# Reading a Protein Interface One Mutation at a Time

The target is the HTH crp-type domain-containing protein from Commensalibacter communis, and the chain used here may be only one domain of it. Domains of this family typically bind DNA. The binder is a minibinder of 85 residues, numbered, like the target, from the start of its chain.

Target sequence: MTKIENNGQIVKKEVFKVIVCNTKKIIEDEFDILSEYSQEVLCILLTIKKNLRKDCNEEIQISFEELCHYSDEDFISVTLLSLSDVRKSAQQLEAKGYLIRDKDGFLMLAQRDV

Starting binder sequence: MSKKLRRAIRRFNGRVIILESPSIIKPVEKALDEALKVAKGEGEDVAGIIRKLIKAVKNKKSIPPENKKAIVELLEKKLKEAENQ

Computed backbone of the complex, before any changes:
């Protein structure tokens, strides 16, 4: 394995990019069939999005590894995701249309049709 | 807090996060009831957990105000029930 893969290419493929946007509507029956880990990853990303500063079009990038340590100090839960759990969750969420890849390879929340 | 209870609370938190409007609060209530059932079965302080959830929901700025009001009212109802047990 090369330094370049560790410093750039693999990191981008395993990075969520969260922007201010109208996300795809979450249908409860479809959400319910997601694994519990996929439900949690999706909810973490939605929380990050909802907390973004809208006045400056804030963008946040968070790696799969960083997501494993995500903590919402105002909620009483602590994330206990392994990197393997996040990888599997990202695959399921992309397959179900909740996440999409942008031109640079970042995973993003799917946007609602307007 | 046990792993089982943490997972149940996470499911409740997830339902709070995805709630589109107060009129469809039943899935949130179901997830809450499941978490409180786990807490009770493990001998946890159920009323104490509900009080922490109320504080957490009130403090979470990402929850729309209409949803926040409905969720807090639900939590307060469950708190009253727990204190009467």
């Amino acid at each position: 394995m090369t330094k370049i893969e560790n410093n750039g290419q693999i990191v981008k493929k395993e990075v969520f990019k969260v922007i201010v946007c109208n996300t795809k509507k979450i249908i409860e029956d479809e959400f319910d069939i997601l694994s519990e880990y996929s439900q949690e990853v999706l909810c973490i990303l939605l929380t990050i999005k909802k907390n973004l500063r809208k006045d400056c079009n804030e963008e946040i990038q968070i790696s799969f590894e960083e997501l494993c340590h995500y903590s919402d100090e105002d909620f009483i839960s602590v994330t206990l995701l392994s990197l393997s759990d996040v990888r599997k969750s990202a695959q399921q969420l992309e397959a179900k249309g909740y996440l999409i890849r942008d031109k640079d390879g970042f995973l993003m929340l799917a946007q609602r049709d307007v | 807090m046990s792993k089982k209870l943490r997972r149940a609370i996470r499911r409740f938190n997830g339902r709070v996060i995805i709630l589109e409007s107060p009129s469809i609060i039943k899935p949130v209530e179901k997830a809450l009831d499941e978490a409180l059932k786990v807490a009770k079965g493990e001998g946890e302080d159920v009323a104490g957990i509900i009080r922490k959830l109320i504080k957490a929901v009130k403090n979470k700025k990402s929850i729309p105000p209409e949803n926040k009001k409905a969720i807090v009212e639900l939590l307060e109802k469950k708190l009253k029930e727990a204190e009467n047990q």

Structures and outcomes alike are computed: a model predicts each interface and scores it, and nothing here is measured in the laboratory.

The target site combines helical and loop residues. Its helices offer acidic side chains (Glu28, Asp32, Glu36, Glu40), greasy ones (Phe31, Cys43, Leu46) and the basic Lys50. Its loops add Asp72, Asp74, Phe75, Ile76, Ser77 and Thr79, with basic Lys25 and Arg112 at another edge. In the starting model, the binder's helix 1 supplies most of the contacts, and helix 3 and the loop after it supply several more.

Each mutant below is compared with the reference, meaning the best design so far. At first, that is the starting binder.

## R6P + K52A

Arg6 lies in helix 1 and has no steady contact with the target. Lys52, in helix 3, only grazes the target's Ile76. The mutations put proline at the first position and alanine at the second.

Under R6P + K52A, binding to the target is predicted to be far worse, so the reference stays as it is. The model no longer settles on a reliable pose. Proline disfavors a regular helix, so it may disturb helix 1, but the pair is not separated here.

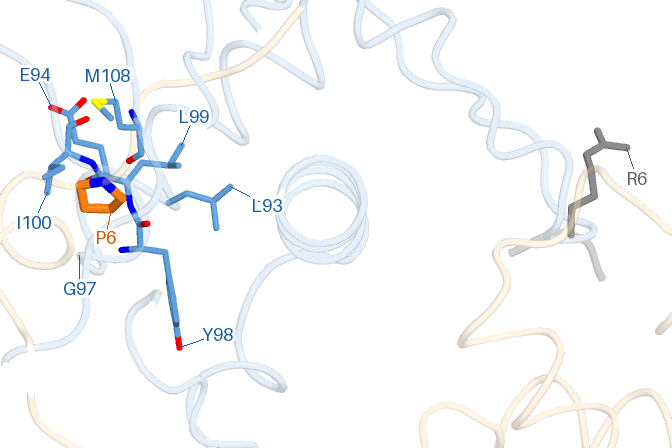
R6P, with the old side chain gray, the new one orange and laid onto the earlier design's pose, and target residues including Leu93, Tyr98 and Met108 in blue. Only one of the repeated predictions is pictured each time, with dashes for its possible hydrogen bonds; the description keeps to bonds found in a majority of the models.

## R7K + E20Y

Arg7 in helix 1 packs against the target's Glu36, forms a salt bridge with it and hydrogen-bonds to Tyr37. Glu20, in the loop after the helix, lightly touches Lys25 and Arg112. The mutant carries lysine and tyrosine instead.

Think of R7K + E20Y as a predicted downgrade to binding; the reference is kept. No dependable pose emerges. Lysine keeps the positive charge at 7, whereas tyrosine removes a negative charge facing two basic residues. That loss may matter, though either mutation could be responsible.

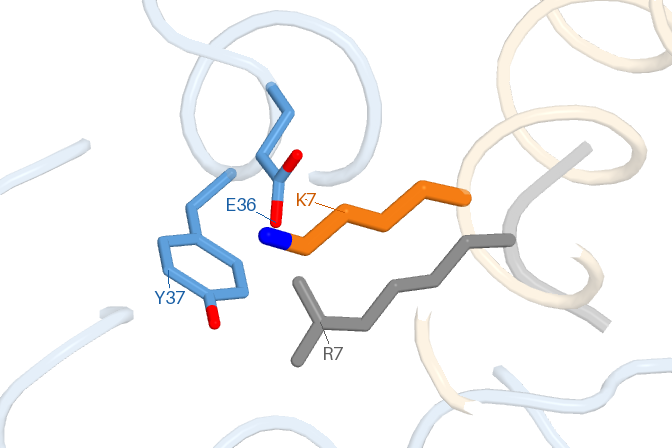
R7K beside the target's Glu36 and Tyr37.

## I17W

Ile17 sits in helix 1, where its side chain packs on the target's Cys43 and its backbone hydrogen-bonds to Lys50. This single mutation brings in the much larger tryptophan.

The I17W variant's affinity for the target is estimated to be lower than that of the reference, which carries on unchanged. The predicted pose loses its certainty. The likely reason is size: tryptophan may be too bulky for the space isoleucine fills.

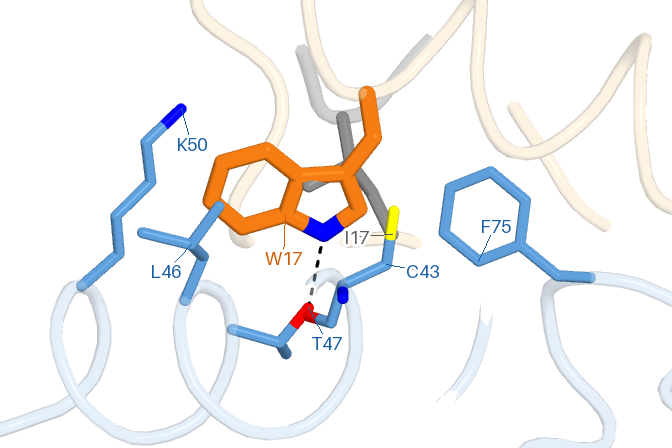
I17W near the target's Cys43, Leu46, Thr47, Lys50 and Phe75.

## I17V + A56G

The same Ile17 now becomes valine, a slightly smaller greasy residue. Alongside it, Ala56 in helix 3, which packs on the target's Phe75, becomes glycine.

Under I17V + A56G, binding to the target is predicted to be about unaffected, and the reference does not change. Val17 still packs on Cys43, adds Leu46 and keeps the backbone hydrogen bond to Lys50. Gly56 merely brushes Asp74. Valine's similar character may explain why contact at 17 survives, and the small loss at 56 appears tolerable in this pair.

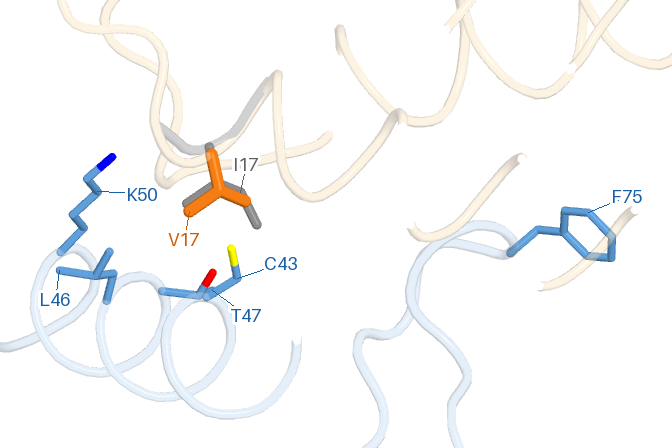
I17V, from the double mutant with A56G, near the target's Cys43, Leu46 and Lys50.

## R10F

Arg10 in helix 1 packs on the target's Glu40 and Thr79 and makes a salt bridge with Glu40. Phenylalanine replaces its positive charge with an aromatic ring.

Think of R10F as a large predicted downgrade to binding; the reference remains in place. The model finds no pose it can trust. Losing the positive charge beside an acidic residue is the probable cause, since a phenyl ring cannot form that salt bridge.

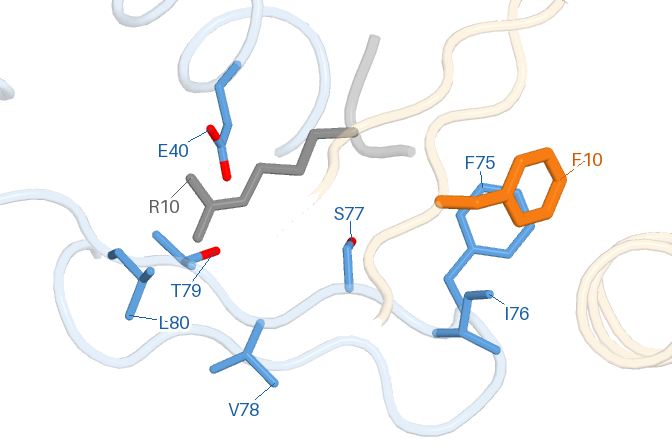
R10F laid onto the earlier design's pose, with target residues including Glu40, Phe75, Ser77 and Thr79.

## A56V

Ala56 in helix 3 packs on the target's Phe75. Here it is changed alone, to the larger valine.

The A56V variant's affinity for the target is estimated to be close to that of the reference, which is retained. Val56 packs on Asp74 instead of Phe75. Elsewhere, Arg11 gains packing on Glu36 and Lys60 gains a salt bridge with Asp74, while Val16 loses Phe75 and Ile17 loses Cys43. These gains and losses may roughly offset one another.

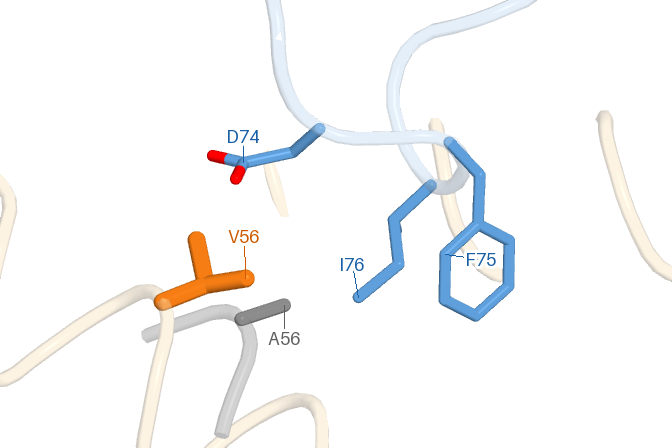
A56V by the target's Asp74, Phe75 and Ile76.

## V16P + E20V

Val16 in helix 1 packs on the target's Phe75, and Glu20 lightly touches Lys25 and Arg112. The mutant has proline at 16 and valine at 20.

Under V16P + E20V, binding to the target is predicted to be far worse, and the reference stands. The pose is again unreliable. Proline within helix 1 is a plausible culprit, but valine also removes the negative charge at 20, and the two effects cannot be told apart.

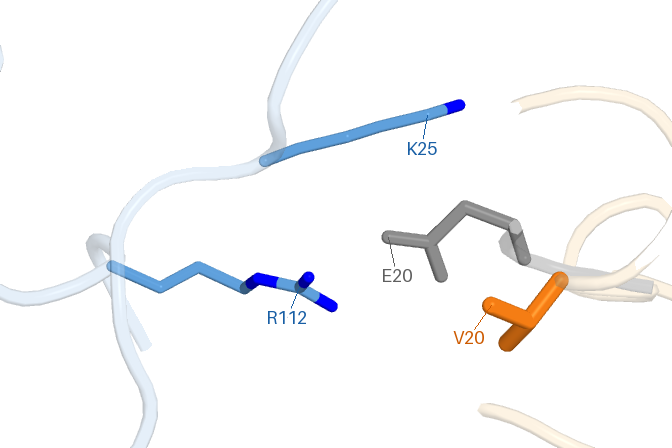
E20V, from the double mutant with V16P, laid onto the earlier design's pose near the target's Lys25 and Arg112.

## I17V + N59D

Valine returns at 17, this time with a mutation at Asn59. That helix 3 residue packs on the target's Asp74, and aspartate takes its place.

Think of I17V + N59D as a neutral edit for binding, by prediction; the reference is unchanged. Val17 again packs on Cys43 and Leu46 and keeps the backbone bond to Lys50. Asp59 has no steady contact with the target, perhaps because two negative charges repel, yet that loss carries no visible cost in this pair.

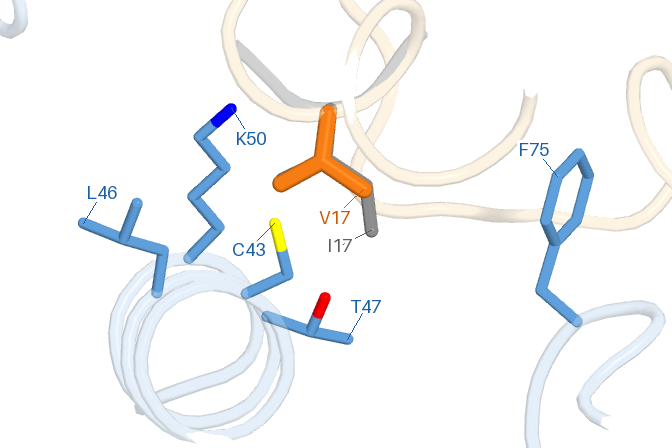
I17V, from the double mutant with N59D, near the target's Cys43, Leu46, Thr47 and Lys50.

## I17D + P27L

Position 17 now receives a charged residue, aspartate, in place of the isoleucine that packs on Cys43. Pro27, in helix 2, packs on the target's Glu28 and becomes leucine.

The I17D + P27L variant's affinity for the target is estimated to be close to that of the reference, which is kept. The whole pose shifts. Asp17 packs on and hydrogen-bonds to Thr47, with the backbone bond to Lys50 intact, and Leu27 reaches both Glu28 and Phe31. Arg7 and Arg15 find new polar partners, but Ile9 and Val16 lose their packing. The shift makes it unsafe to call aspartate harmless by itself.

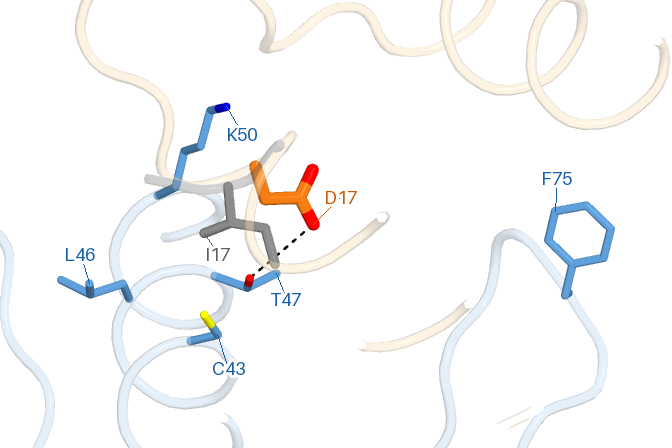
I17D, from the double mutant with P27L, near the target's Cys43, Thr47 and Lys50.

## R15K

Arg15 in helix 1 packs on the target's Phe31 and forms a salt bridge with Asp32. Lysine preserves the positive charge on a different side chain.

Under R15K, binding to the target is predicted to be better, and this mutant becomes the reference. Lys15 keeps the salt bridge with Asp32 but gives up the packing on Phe31, and Val16 loses Phe75. The listed contacts therefore do not explain the gain; they show only that the charge pairing survives.

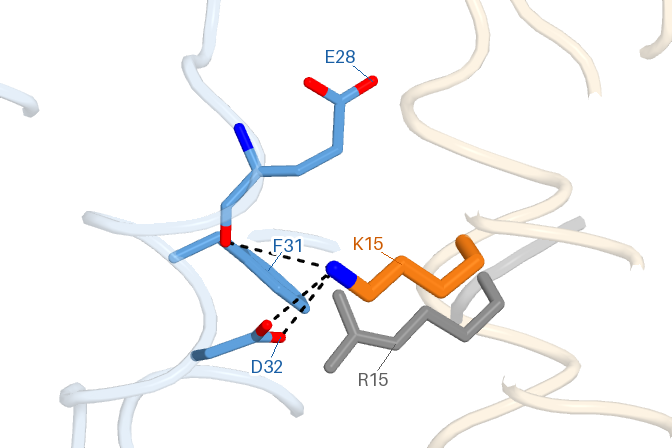
R15K beside the target's Glu28, Phe31 and Asp32.

## I9V

Ile9 in helix 1 packs on the target's Ile76 and Ser77. Valine is also greasy, but one carbon smaller.

Think of I9V as a large predicted downgrade to binding; the R15K design remains the reference. The model offers no firm pose. Reduced greasy contact with Ile76 may contribute, although so small a trim does not obviously account for so large a drop.

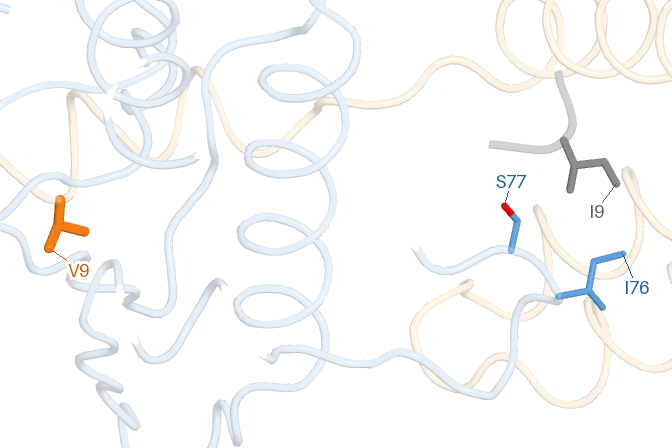
I9V laid onto the earlier design's pose, near the target's Ile76 and Ser77.

## I24E + K60R

Ile24 sits in a loop without steady target contact. Lys60, in the loop after helix 3, forms a salt bridge with the target's Asp72 and packs on Phe75. The mutations introduce glutamate and arginine.

The I24E + K60R variant's affinity for the target is estimated to be far higher than that of the reference, so both mutations are carried forward. Glu24 forms a salt bridge with Lys25, and Glu20 now does too. Arg60 keeps its earlier contacts and adds a hydrogen bond to Thr47, while Arg10 loses its salt bridge with Glu40. Better charge matching near Lys25 is a reasonable explanation, but this mutant alone cannot divide the credit.

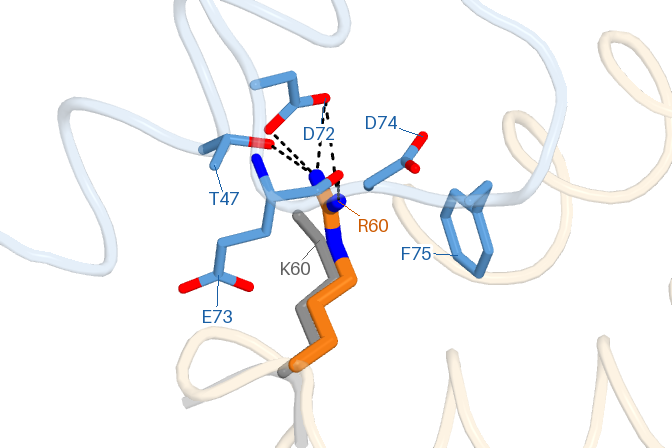
K60R, from the double mutant with I24E, near the target's Thr47, Asp72 and Phe75.

## R10L

In the new reference, Arg10 makes a salt bridge with the target's Glu36 and a hydrogen bond to Thr79. Leucine is greasy and uncharged.

Under R10L, binding to the target is predicted to be far worse, and the reference holds. Confidence in the pose disappears. As with phenylalanine here, the likely problem is a missing positive charge in acidic surroundings.

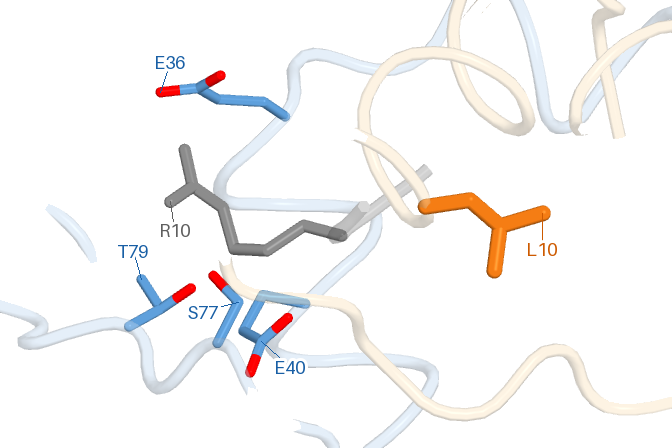
R10L laid onto the earlier design's pose, near the target's Glu36, Glu40, Ser77 and Thr79.

## E24I

Glu24 holds a salt bridge with the target's Lys25. This mutation restores the original isoleucine while leaving Arg60 in place, so it tests position 24 by itself.

Think of E24I as a predicted downgrade to binding; glutamate stays in the reference. Ile24 makes no steady contact, and Glu20 also loses its salt bridge with Lys25. This isolates a benefit from Glu24 in the present design, and its negative charge is the likely source.

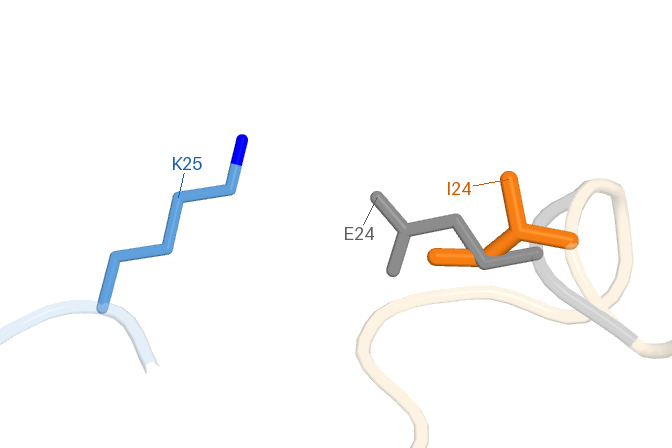
E24I beside the target's Lys25.

## V57Y

Val57 in helix 3 has no steady contact with the target. Tyrosine is larger, aromatic and more polar.

The V57Y variant's affinity for the target is estimated to be lower than that of the reference, which is left unaltered. Tyr57 gains no steady contact either, and Arg60 loses its hydrogen bond to Thr47. That loss may contribute, but the contacts give no full explanation.

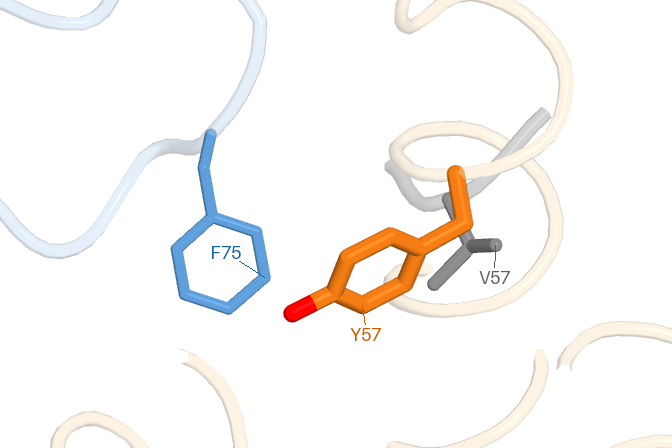
V57Y near the target's Phe75.

## E24S + K61N

Glu24, bound to the target's Lys25, becomes serine. Lys61, in the loop after helix 3, only skims Asn51 and becomes asparagine.

Under E24S + K61N, binding to the target is predicted to be far worse, and the reference persists. Ser24 makes no steady contact, Glu20 loses its bridge to Lys25, and Arg10 loses its hydrogen bond to Thr79. Asn61 touches Asn51 as faintly as before. Loss of charge at 24 fits the E24I result, though a contribution from 61 remains possible.

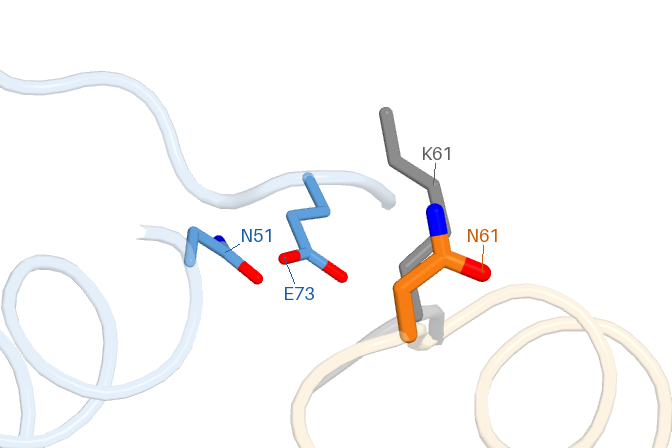
K61N, from the double mutant with E24S, near the target's Asn51 and Glu73.

## G14R

Gly14 in helix 1 has no side chain to offer and only skirts the target's Phe31 and Cys43. Arginine adds a long, positively charged one.

Think of G14R as a predicted upgrade to binding; it joins the reference. Arg14 packs on Phe31, Gln39, Glu40 and Cys43, hydrogen-bonds to Gln39 and forms a salt bridge with Glu40. Arg11 gains a salt bridge with Glu36 as Arg10 loses its own. Added reach and a charge opposite to Glu40 probably explain the improvement.

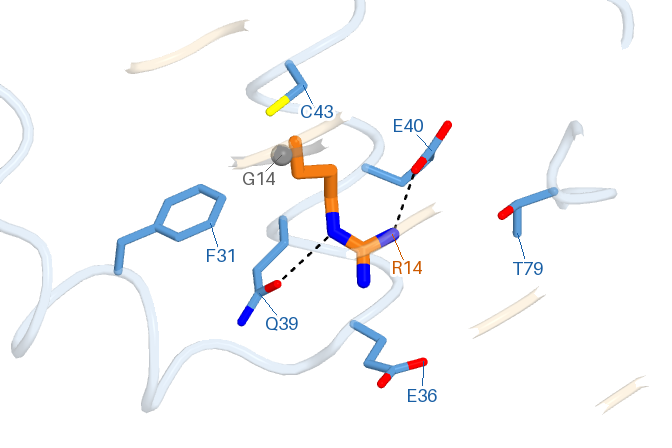
G14R near the target's Phe31, Gln39, Glu40 and Cys43.

## N13E + N59A

Asn13 in helix 1 packs on the target's Phe75, and Asn59 in helix 3 lightly touches Asp74. Glutamate replaces the first and alanine the second.

The N13E + N59A variant's affinity for the target is estimated to be higher than that of the reference, and both mutations are adopted. Glu13 packs on Phe75 and Ser77, and its side chain hydrogen-bonds to the backbone of Ile76 and Ser77. Ala59 still barely meets Asp74, while Arg14 gains a hydrogen bond to Thr79. The new contacts at 13 suggest an explanation, but the mutations are not tested separately.

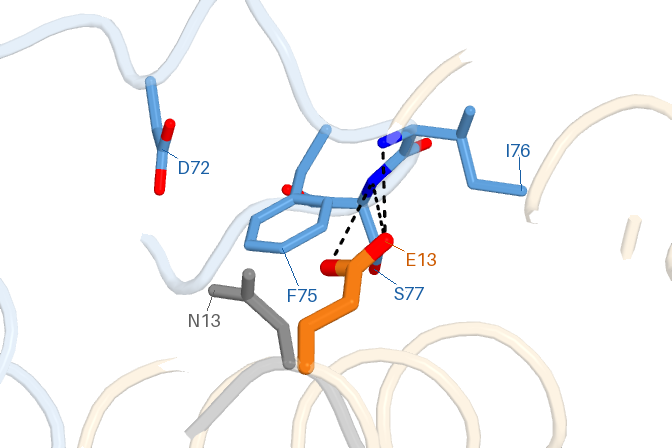
N13E, from the double mutant with N59A, near the target's Asp72, Phe75, Ile76 and Ser77.

## The final design

This last mutant is the best overall, and its affinity is predicted to be far higher than the starting binder's. It carries N13E, G14R, R15K, I24E, N59A and K60R, and the model is confident in its interface.

Final binder sequence: MSKKLRRAIRRFERKVIILESPSEIKPVEKALDEALKVAKGEGEDVAGIIRKLIKAVKARKSIPPENKKAIVELLEKKLKEAENQ

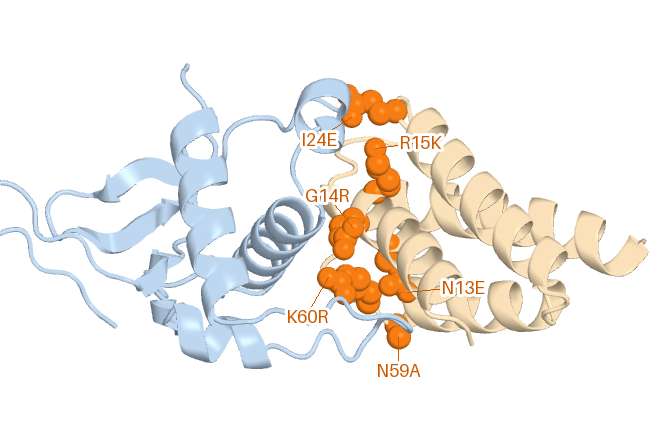
The whole final complex, with the target pale blue, the binder pale orange and the side chains that differ from the start shown as orange spheres.

## What this target wants from a binder

The predictions favor a helix 1 rich in positive charge against the target's acidic helices. Arg10 is the clearest case: both uncharged replacements fare far worse, though lysine is untested. Arg14 improves on glycine, and Lys15 improves on arginine while keeping a salt bridge with Asp32. Arg7 and Arg11 also pair with Glu36 in the final model.

Between these charges, greasy side chains should meet the target's greasy patches. Isoleucine is favored over valine at 9. Position 17 is more forgiving, since valine and even aspartate are tolerated in double mutants, but tryptophan is not favored.

Near Lys25 the preference reverses to negative charge. Glu24 has support from a mutation tested alone, and Glu20 is worth keeping because both mutants that lose it fare worse, though each carries a second change. Glu13 and Arg60 make useful-looking contacts, but each arrives with a partner and deserves less certainty.

Helix 3 offers more freedom at 56, where valine alone is neutral and glycine is tolerated in a pair. At 57, tyrosine is best avoided. Proline inside helix 1 is also a poor bet, although both examples come from double mutants. In short, the predictions favor matching charge to each edge of the site, preserving the greasy contacts between them, and adding bulk only where it finds a partner.